The target was the acetolactate synthase 2 small subunit from Kangiellaceae: MSRTSNIKIIAKNSLGSLERILRLVRHRGFEVSYFEANSYDIEDGLAITMQVTGERQESNLFHQLYKLVDVIEVNLNSHQKVRSCLGND

The starting binder was an antibody Fv, numbered sequentially along each chain, its heavy-chain residues marked H: and its light-chain residues L:, with target residues left unprefixed: VH: EVQLVESGGGLVQPGKSLKLSCEASGFSIRHDNMHWVRQAPGRGLESVAYIRFIRGEPKYADAVKGRFTVSRDNAKNLLFLQMNILKSEDTAMYYCARLQPGRDYWGQGTMVTVSS VL: DIQMTQSPSSLPASLGDRVTINCQASQDIILGLNWYQQKPGKAPKLLIYYAEFLQDGVPSRFSGSGSGRDSSFTISSLESEDIGSYYCQQSYEKPFTFGPGTKLEIK

A model of the two together, with the target as the first chain:
Amino acid sequence: MSRTSNIKIIAKNSLGSLERILRLVRHRGFEVSYFEANSYDIEDGLAITMQVTGERQESNLFHQLYKLVDVIEVNLNSHQKVRSCLGND
Amino acid sequence: EVQLVESGGGLVQPGKSLKLSCEASGFSIRHDNMHWVRQAPGRGLESVAYIRFIRGEPKYADAVKGRFTVSRDNAKNLLFLQMNILKSEDTAMYYCARLQPGRDYWGQGTMVTVSS
Amino acid sequence: DIQMTQSPSSLPASLGDRVTINCQASQDIILGLNWYQQKPGKAPKLLIYYAEFLQDGVPSRFSGSGSGRDSSFTISSLESEDIGSYYCQQSYEKPFTFGPGTKLEIK
Repeated sequence: MSRTSNIKIIAKNSLGSLERILRLVRHRGFEVSYFEANSYDIEDGLAITMQVTGERQESNLFHQLYKLVDVIEVNLNSHQKVRSCLGND
Repeated sequence: EVQLVESGGGLVQPGKSLKLSCEASGFSIRHDNMHWVRQAPGRGLESVAYIRFIRGEPKYADAVKGRFTVSRDNAKNLLFLQMNILKSEDTAMYYCARLQPGRDYWGQGTMVTVSS
Repeated sequence: DIQMTQSPSSLPASLGDRVTINCQASQDIILGLNWYQQKPGKAPKLLIYYAEFLQDGVPSRFSGSGSGRDSSFTISSLESEDIGSYYCQQSYEKPFTFGPGTKLEIK
């Protein structure tokens, strides 16, 4: 069954961090329909919001994302349409 | 090896202030979200304060809003909790913690006793 | 803040028993649920994150599951070293909040 999930990620902005996150999502069989990344140059941080669609369990995706060395925080909201919103935590 | 060491606890009278410190080693706090969690004697765990490694307003439990302030010194690898207008219900063991799945780590705590 | 409830509050059990602790959030927390063990005089230790994943070094006899507001934690065969208090904790929004705890005792 195909489900759409909204994912928020906080990560270190190391060289290749963004590519590794996106590659993992796609490698696990999820399509990305929305993607937003904001860098925080002073903190060397990345805040990512994305909407993904797939037939596999999102819990395994979250587990794999947490294993990436750059990833600090992952939050899931699997039933909400992503709006163009910026007021994150 | 990761370590978190809290200090600054003690006996204090109601209405007074106390500042807790947490020294981190084995990792740099500038790249982690950090938390203060407390536990009153014989009671459960209660989150007190949260500070992100990226910019954003810190978050506080309702019971301490306006009285407690979390801050950090990234150069010294220190996390702080400024506690003002202390009440007897603030009596607790205070833990400094990194609450990150896969990388979760807690200090051993520092005891704060608020009593006349 | 998200309110967490937890049952039972006290759980006497025999060695080898299957033990289950339940947790409920005041709203949907979408797998944002952790389980902690706290032994007397020690800091809490994370056992389960994201409702179902074992923290490194945690024995496989521990497991968790969850959906929506409801989560459960299971020890498949109780061992003497499992004595302590167990807390669920929502990790969906800050500040994180904990359940009131379950004290597990060997009878």

All structures and binding outcomes described here were computed, not measured, and may be mistaken.

The first mutant carried the substitution H:S28->T in CDR-H1. H:S28 made no steady contact with the target. Predicted affinity of the binder for the target following H:S28->T, with the starting design as reference, decreased. The threonine could not be placed with confidence. It differs from serine by only one methyl group, and the contacts do not explain the loss. Serine was retained.

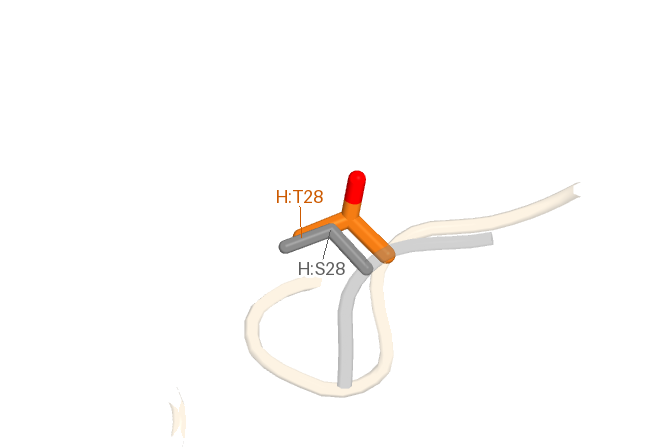
H:S28->T in close-up, with the old side chain in gray, the new one in orange and no target residue near enough to be drawn (target residues appear in blue in the other close-ups). Dashes in these pictures mark polar contacts in a single prediction; only those that persist from model to model count as bonds in the text.

The second mutant, H:D32->N, also altered CDR-H1. H:D32 lay at the margin of the interface, in loose contact with I72 of the target. The predicted effect of H:D32->N on binding was positive. H:N32 kept the same loose contact, but elsewhere the side chain of H:R30 now hydrogen-bonded to the backbone of I42 and formed a salt bridge with D44, while a hydrogen bond from H:Q100 to the backbone of I72 was lost. Removing a negative charge from the loop may have left H:R30 freer to pair with the acidic D44. H:N32 was carried forward into the running best.

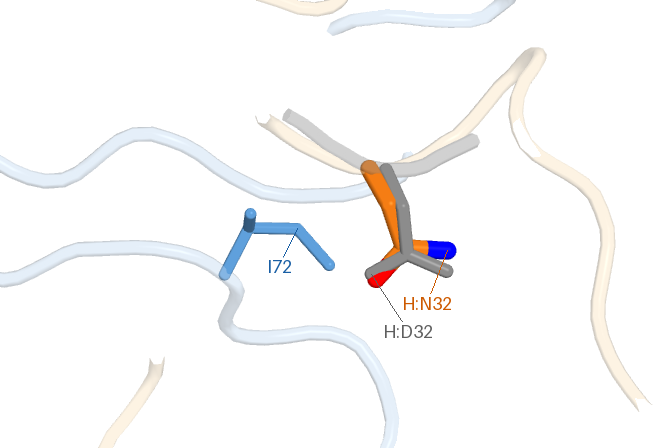
H:D32->N in close-up, with target residue I72.

The next mutant placed a lysine in CDR-L1, L:L31->K. L:L31 rested against S59 of the target. With L:L31->K, the predicted affinity of the binder for the target stayed about where it was. L:K31 met S59 only marginally, and two neighboring contacts disappeared: the hydrogen bond from L:E52 to S59 and the contact of L:F53 with N60. These losses carried little predicted cost, which suggests that this edge contributed little. Leucine was kept.

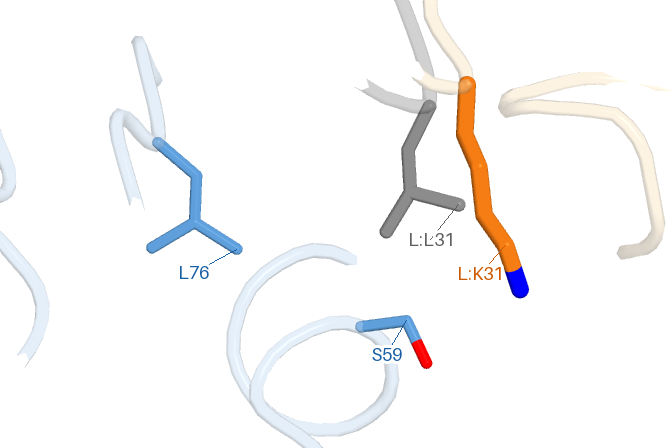
L:L31->K in close-up, with target residues S59 and L76.

Attention then moved to CDR-H2 and the substitution H:F53->Y. H:F53 was buried against I10, A11, G45 and I72, a largely nonpolar patch of the target. The predicted affinity of the H:F53->Y variant, set against the running best, came out far behind. No reliable placement was obtained for the tyrosine. The two side chains differ by a single hydroxyl, so the likely difficulty was a polar group brought into nonpolar surroundings. Phenylalanine stayed in the running best.

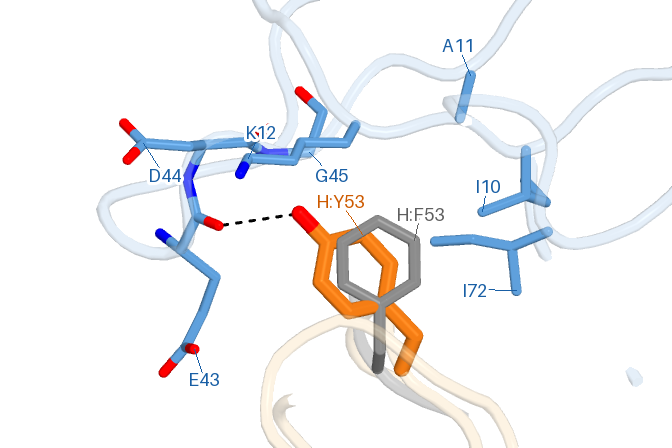
H:F53->Y in close-up, with target residues including I10, A11, G45 and I72.

Position 31 of the light chain was changed again, this time as L:L31->Q. The leucine still lay against S59. What L:L31->Q was predicted to do to binding was leave it much as it was. The glutamine touched S59 only lightly, while H:R52 gained a salt bridge with E73 of the target. That an added salt bridge brought no clear predicted gain argues against judging a mutant by its contact list alone. Leucine was again retained.

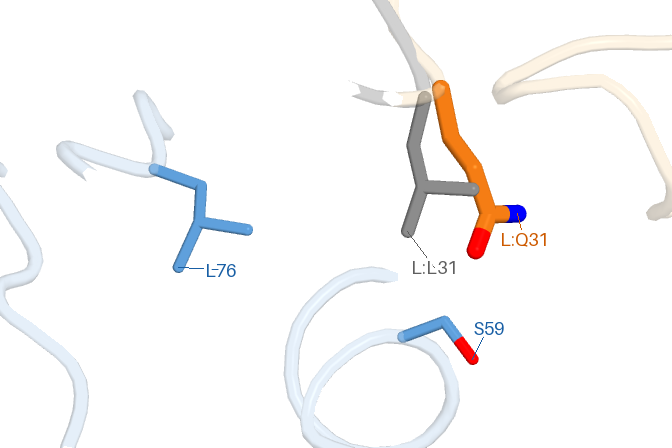
L:L31->Q in close-up, with target residues S59 and L76.

H:F53->P returned to CDR-H2. The phenylalanine it replaced still filled the patch formed by I10, A11, G45 and I72. After H:F53->P, the predicted affinity for the target was far lower. The proline had no trustworthy position in the model. Proline is smaller and lacks an aromatic ring, so it probably could not cover the same nonpolar surface. The running best was unchanged.

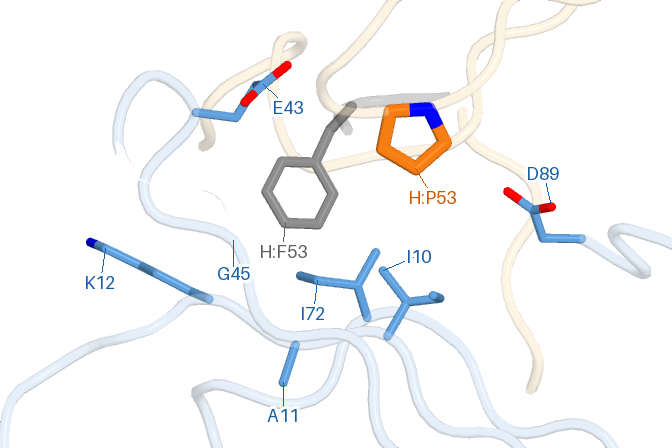
H:F53->P in close-up, with the variant laid onto the earlier design's pose and target residues including I10, A11, G45 and I72.

In CDR-L1, L:I30->F enlarged a side chain that touched L76 of the target. Predicted affinity of the binder for the target following L:I30->F, with the running best as reference, was maintained. L:F30 kept its contact with L76 and extended it to S78 and H79. The added contacts involved mostly polar neighbors, which may be why they brought no visible benefit. Isoleucine was kept.

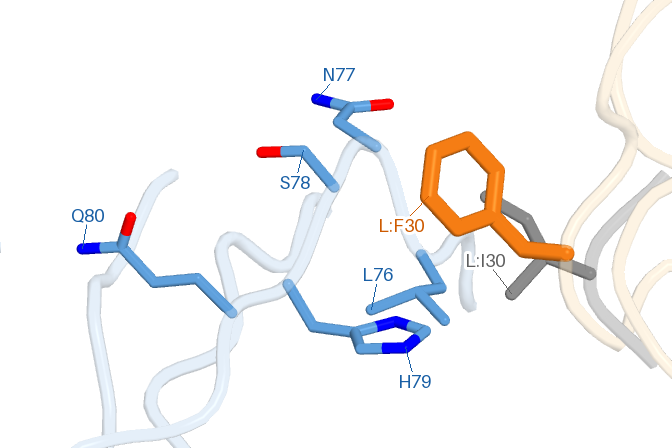
L:I30->F in close-up, with target residues including L76, S78 and H79.

The following mutant was H:I54->Y, in CDR-H2. H:I54 sat against I10 and Y40 of the target. The predicted effect of H:I54->Y on binding was negative. H:Y54 held both contacts and added A47; H:R30 came to rest against E43, and H:R52 formed a salt bridge with E73, but the salt bridge between H:R55 and E43 was lost. The bulkier, more polar tyrosine may have suited this site less well than isoleucine, although the contacts alone do not settle the matter. Isoleucine remained.

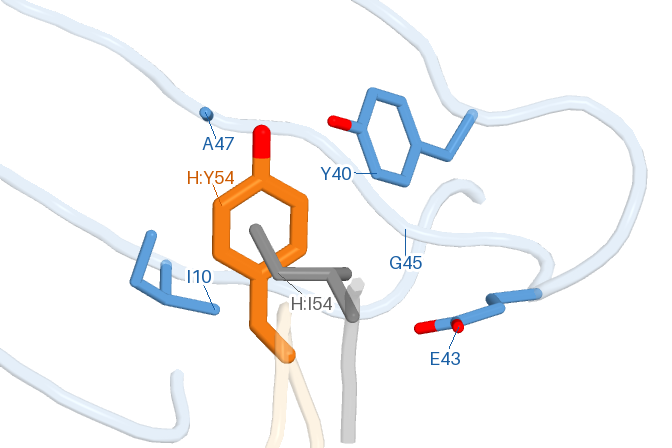
H:I54->Y in close-up, with target residues including I10, Y40 and A47.

H:G102->M introduced a side chain into CDR-H3 at a position where glycine had made no steady contact with the target. With H:G102->M, the predicted affinity of the binder for the target rose. H:M102 lay against Y66 and K67. Methionine is long, flexible and nonpolar, and it probably covered surface that glycine had left exposed. H:M102 joined H:N32 in the running best.

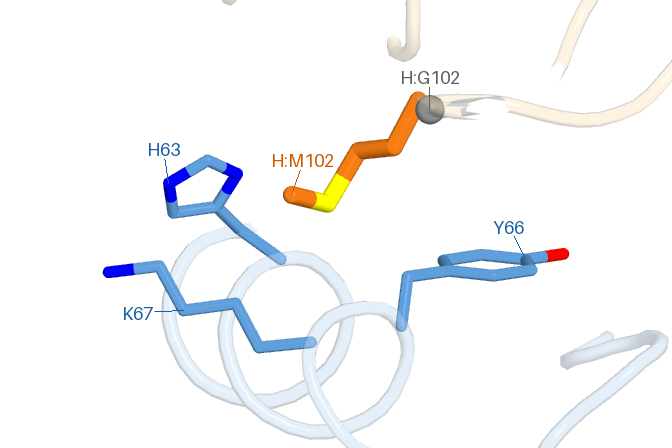
H:G102->M in close-up, with target residues H63, Y66 and K67.

Three substitutions were then combined: H:M102->A/H:R103->H/L:E52->Q. In the running best, H:M102 covered Y66 and K67, the side chain of H:R103 hydrogen-bonded to the backbone of Y66 and L68, and L:E52 hydrogen-bonded to S59. The predicted affinity of the H:M102->A/H:R103->H/L:E52->Q variant, set against the running best, came out behind. L:Q52 preserved its hydrogen bond, whereas H:A102 and H:H103 each retained only slight contact with Y66. The shorter side chains in CDR-H3 probably reached less of the target, but the shares of the two cannot be separated. None of the three was carried forward.

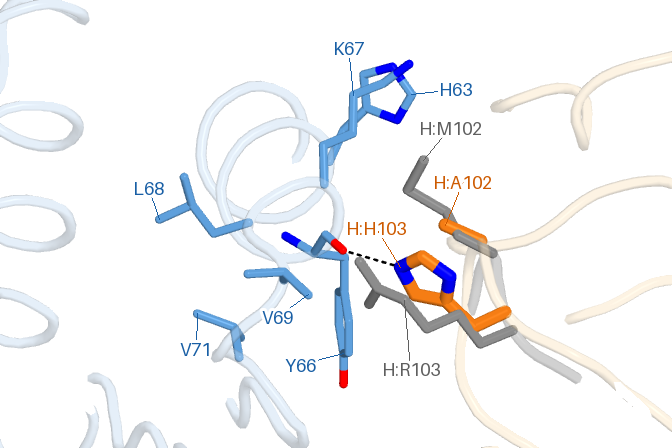
H:M102->A and H:R103->H in close-up, with target residues including Y66, K67 and L68.

Another triple mutant followed, H:F53->L/H:R103->F/L:L31->F. H:F53 now touched I10, A11, E43, G45 and I72; H:R103 held the backbone of Y66 and L68 through its side chain; L:L31 met S59 only loosely. What H:F53->L/H:R103->F/L:L31->F was predicted to do to binding was weaken it greatly. None of the three new residues could be placed with confidence. Phenylalanine at 103 cannot supply the hydrogen bonds of arginine, and leucine at 53 lacks the aromatic ring, but the trial does not apportion the loss. The running best stood.

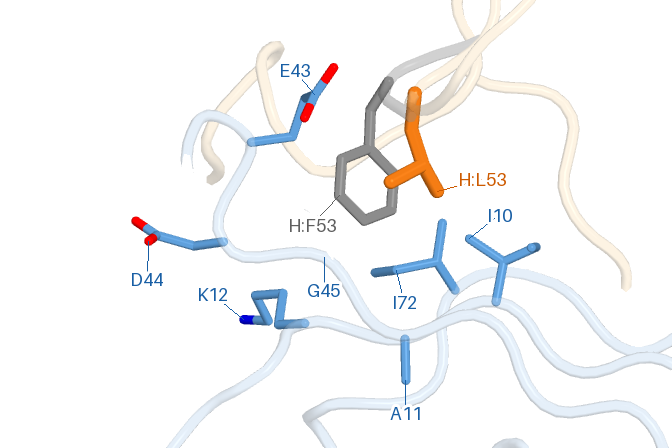
H:F53->L in close-up, with the variant laid onto the earlier design's pose and target residues including I10, A11, G45 and I72.

L:G32->F, in CDR-L1, replaced a glycine that had no steady contact with the target. After L:G32->F, the predicted affinity for the target was lower. Yet L:F32 lay against F62 and L76, both nonpolar, and H:F53 gained a contact with K12. The contacts therefore do not explain the decrease. Glycine was retained.

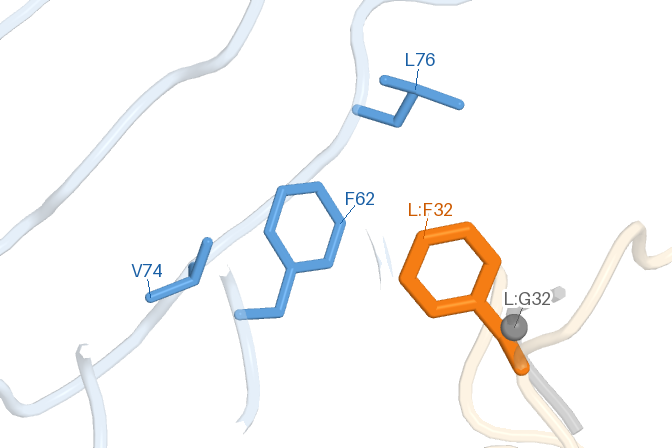
L:G32->F in close-up, with target residues F62, V74 and L76.

The next substitution was H:N33->V, in CDR-H1. H:N33 hydrogen-bonded to E73 of the target. Predicted affinity of the binder for the target following H:N33->V, with the running best as reference, decreased sharply. The model gave no dependable position for the valine. A nonpolar side chain cannot replace the hydrogen bond to the charged E73, which is the likeliest reason for the loss. Asparagine stayed.

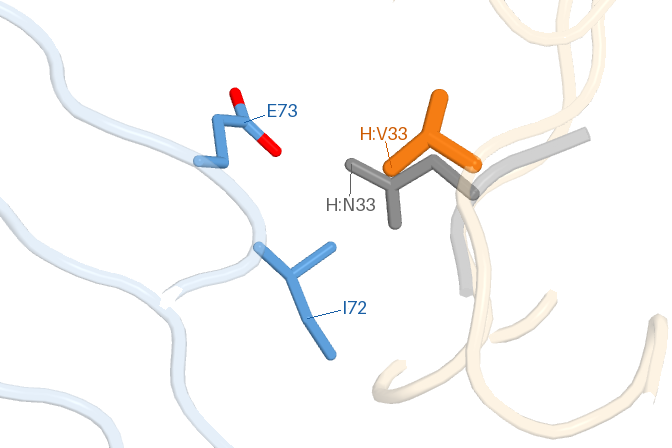
H:N33->V in close-up, with target residues I72 and E73.

L:L31->Y brought an aromatic residue to the CDR-L1 position where leucine grazed S59. The predicted effect of L:L31->Y on binding was neutral. L:Y31 contacted Q57 and S59, and H:R103 gained a contact with V69, but the hydrogen bond from L:E52 to S59 was lost. Gains and losses may have offset one another. The running best kept its leucine.

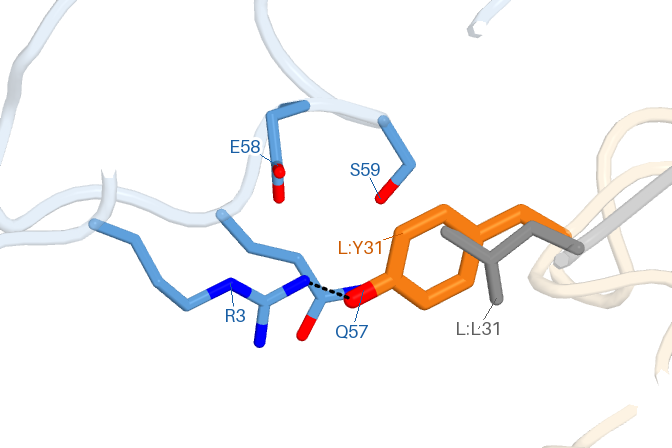
L:L31->Y in close-up, with target residues R3, Q57, E58 and S59.

H:P58->K changed a CDR-H2 residue with no steady target contact. With H:P58->K, the predicted affinity of the binder for the target stayed about where it was. The lysine made no steady contact either. Elsewhere, H:N33 settled against E73, H:R52 formed a salt bridge with E73, and H:F53 reached K12. The position itself appears to lie outside the working interface. Proline was kept.

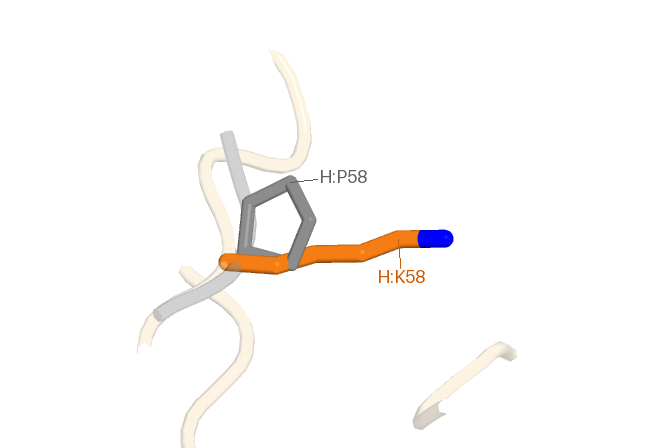
H:P58->K in close-up, with no target residue near enough to be drawn.

A further triple mutant was H:R30->N/H:I54->E/L:Y49->N. H:R30 bound the backbone of I42 and paired with D44, H:I54 lay against I10, Y40 and G45, and L:Y49, a framework residue, hydrogen-bonded to H63. The predicted affinity of the H:R30->N/H:I54->E/L:Y49->N variant, set against the running best, came out far behind. None of the replacements had a reliable placement. The set removed a positive charge facing D44 and put a negative one among largely nonpolar contacts, either of which could have been harmful; the trial does not separate them. All three were dropped.

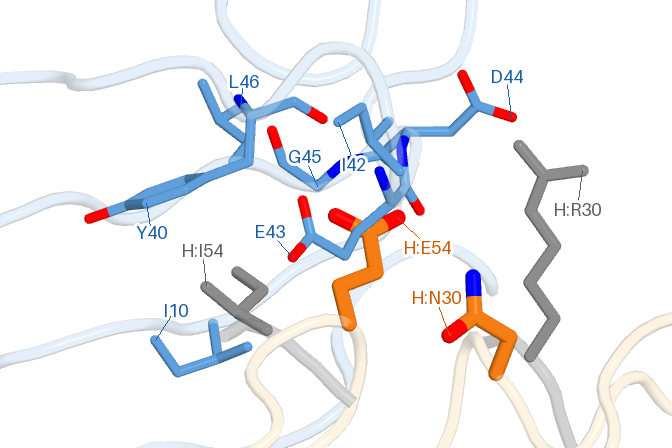
H:R30->N and H:I54->E in close-up, with the variant laid onto the earlier design's pose and target residues including I10, Y40, I42 and D44.

H:R55->G/L:L31->Y/L:G32->F combined one CDR-H2 substitution with two in CDR-L1. H:R55 touched Y40 and hydrogen-bonded to E43 through its own backbone; L:L31 grazed S59, and L:G32 made no steady contact. What H:R55->G/L:L31->Y/L:G32->F was predicted to do to binding was strengthen it. H:G55 lost its contacts, but L:Y31 spread over Q57, E58, S59 and F62, with a hydrogen bond to E58, and L:F32 met L76. H:R52 paired with E73, and H:R103 gained the backbone of K67 and a contact with V69. Since L:L31->Y alone had been neutral and L:G32->F alone unfavorable, the gain may reflect the combination or the untested share of H:R55->G. All three entered the running best, alongside H:N32 and H:M102.

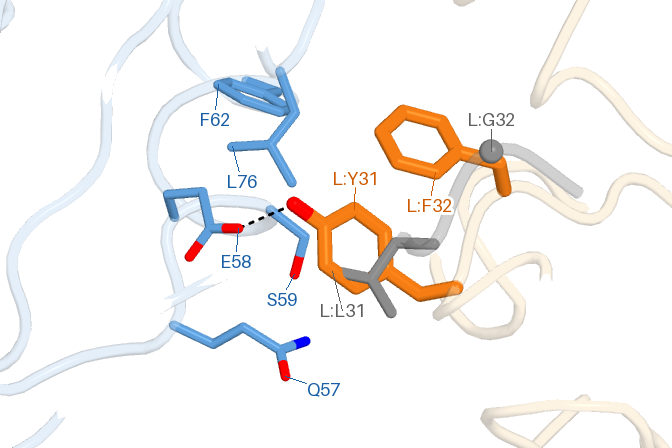
L:L31->Y and L:G32->F in close-up, with target residues Q57, E58, S59, F62 and L76.

H:R30->I tested CDR-H1 position 30 singly. H:R30 hydrogen-bonded to the backbone of I42 and formed a salt bridge with D44. After H:R30->I, the predicted affinity for the target was far lower. The isoleucine made no steady contact, the modelled pose shifted, and H:F53 lost its contact with E43. A nonpolar side chain can supply neither the charge nor the hydrogen bond of arginine, which probably accounts for much of the loss. Arginine was retained.

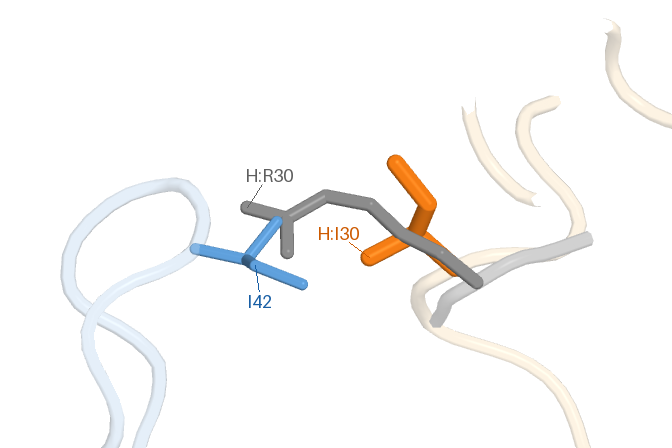
H:R30->I in close-up, with the old binder laid onto the new pose and target residue I42.

The overall best was therefore the running best with H:D32->N, H:G102->M, H:R55->G, L:L31->Y and L:G32->F, predicted to bind far better than the starting design: VH: EVQLVESGGGLVQPGKSLKLSCEASGFSIRHNNMHWVRQAPGRGLESVAYIRFIGGEPKYADAVKGRFTVSRDNAKNLLFLQMNILKSEDTAMYYCARLQPMRDYWGQGTMVTVSS VL: DIQMTQSPSSLPASLGDRVTINCQASQDIIYFLNWYQQKPGKAPKLLIYYAEFLQDGVPSRFSGSGSGRDSSFTISSLESEDIGSYYCQQSYEKPFTFGPGTKLEIK

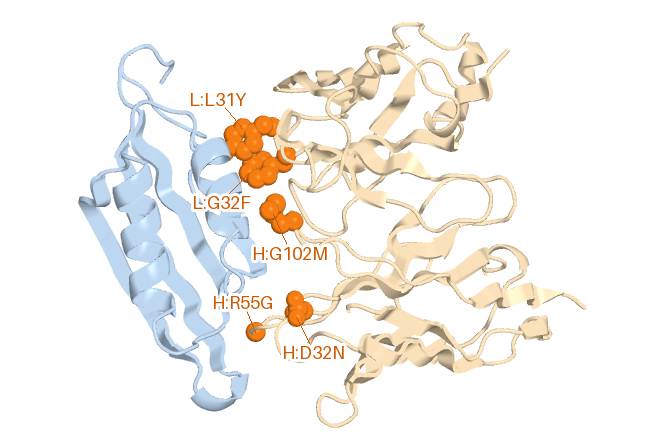
The whole final complex, with the target in pale blue, the binder in pale orange and the side chains that differ from the start as orange spheres.

Taken together, the predictions favored a binder that placed an aromatic, nonpolar residue at H:53, against I10, G45 and I72. Tyrosine and proline there were each strongly unfavorable, and leucine failed within a combination. Beside it, H:54 favored isoleucine over tyrosine; glutamate was tried only in an unfavorable set. The acidic residues of the target called for matching partners: arginine at H:30 for D44 and asparagine at H:33 for E73, with nonpolar replacements costly at both. In CDR-H3, methionine at H:102 was favored over glycine for covering Y66 and K67. Arginine at H:103 was probably useful for its hydrogen bonds to the target backbone, though its replacements were never tested singly.

The light chain was more forgiving. L:31 accepted leucine, lysine, glutamine or tyrosine with little predicted change, and L:30 accepted isoleucine or phenylalanine. Phenylalanine at L:32 was unfavorable alone but present in the favorable triple, so its value appears to depend on context. The predictions advised against polar or undersized residues at H:53 and against loss of charge at H:30. They also advised against counting contacts as proof of improvement: the salt bridge between H:R52 and E73 appeared in mutants that were predicted to be better, even and worse.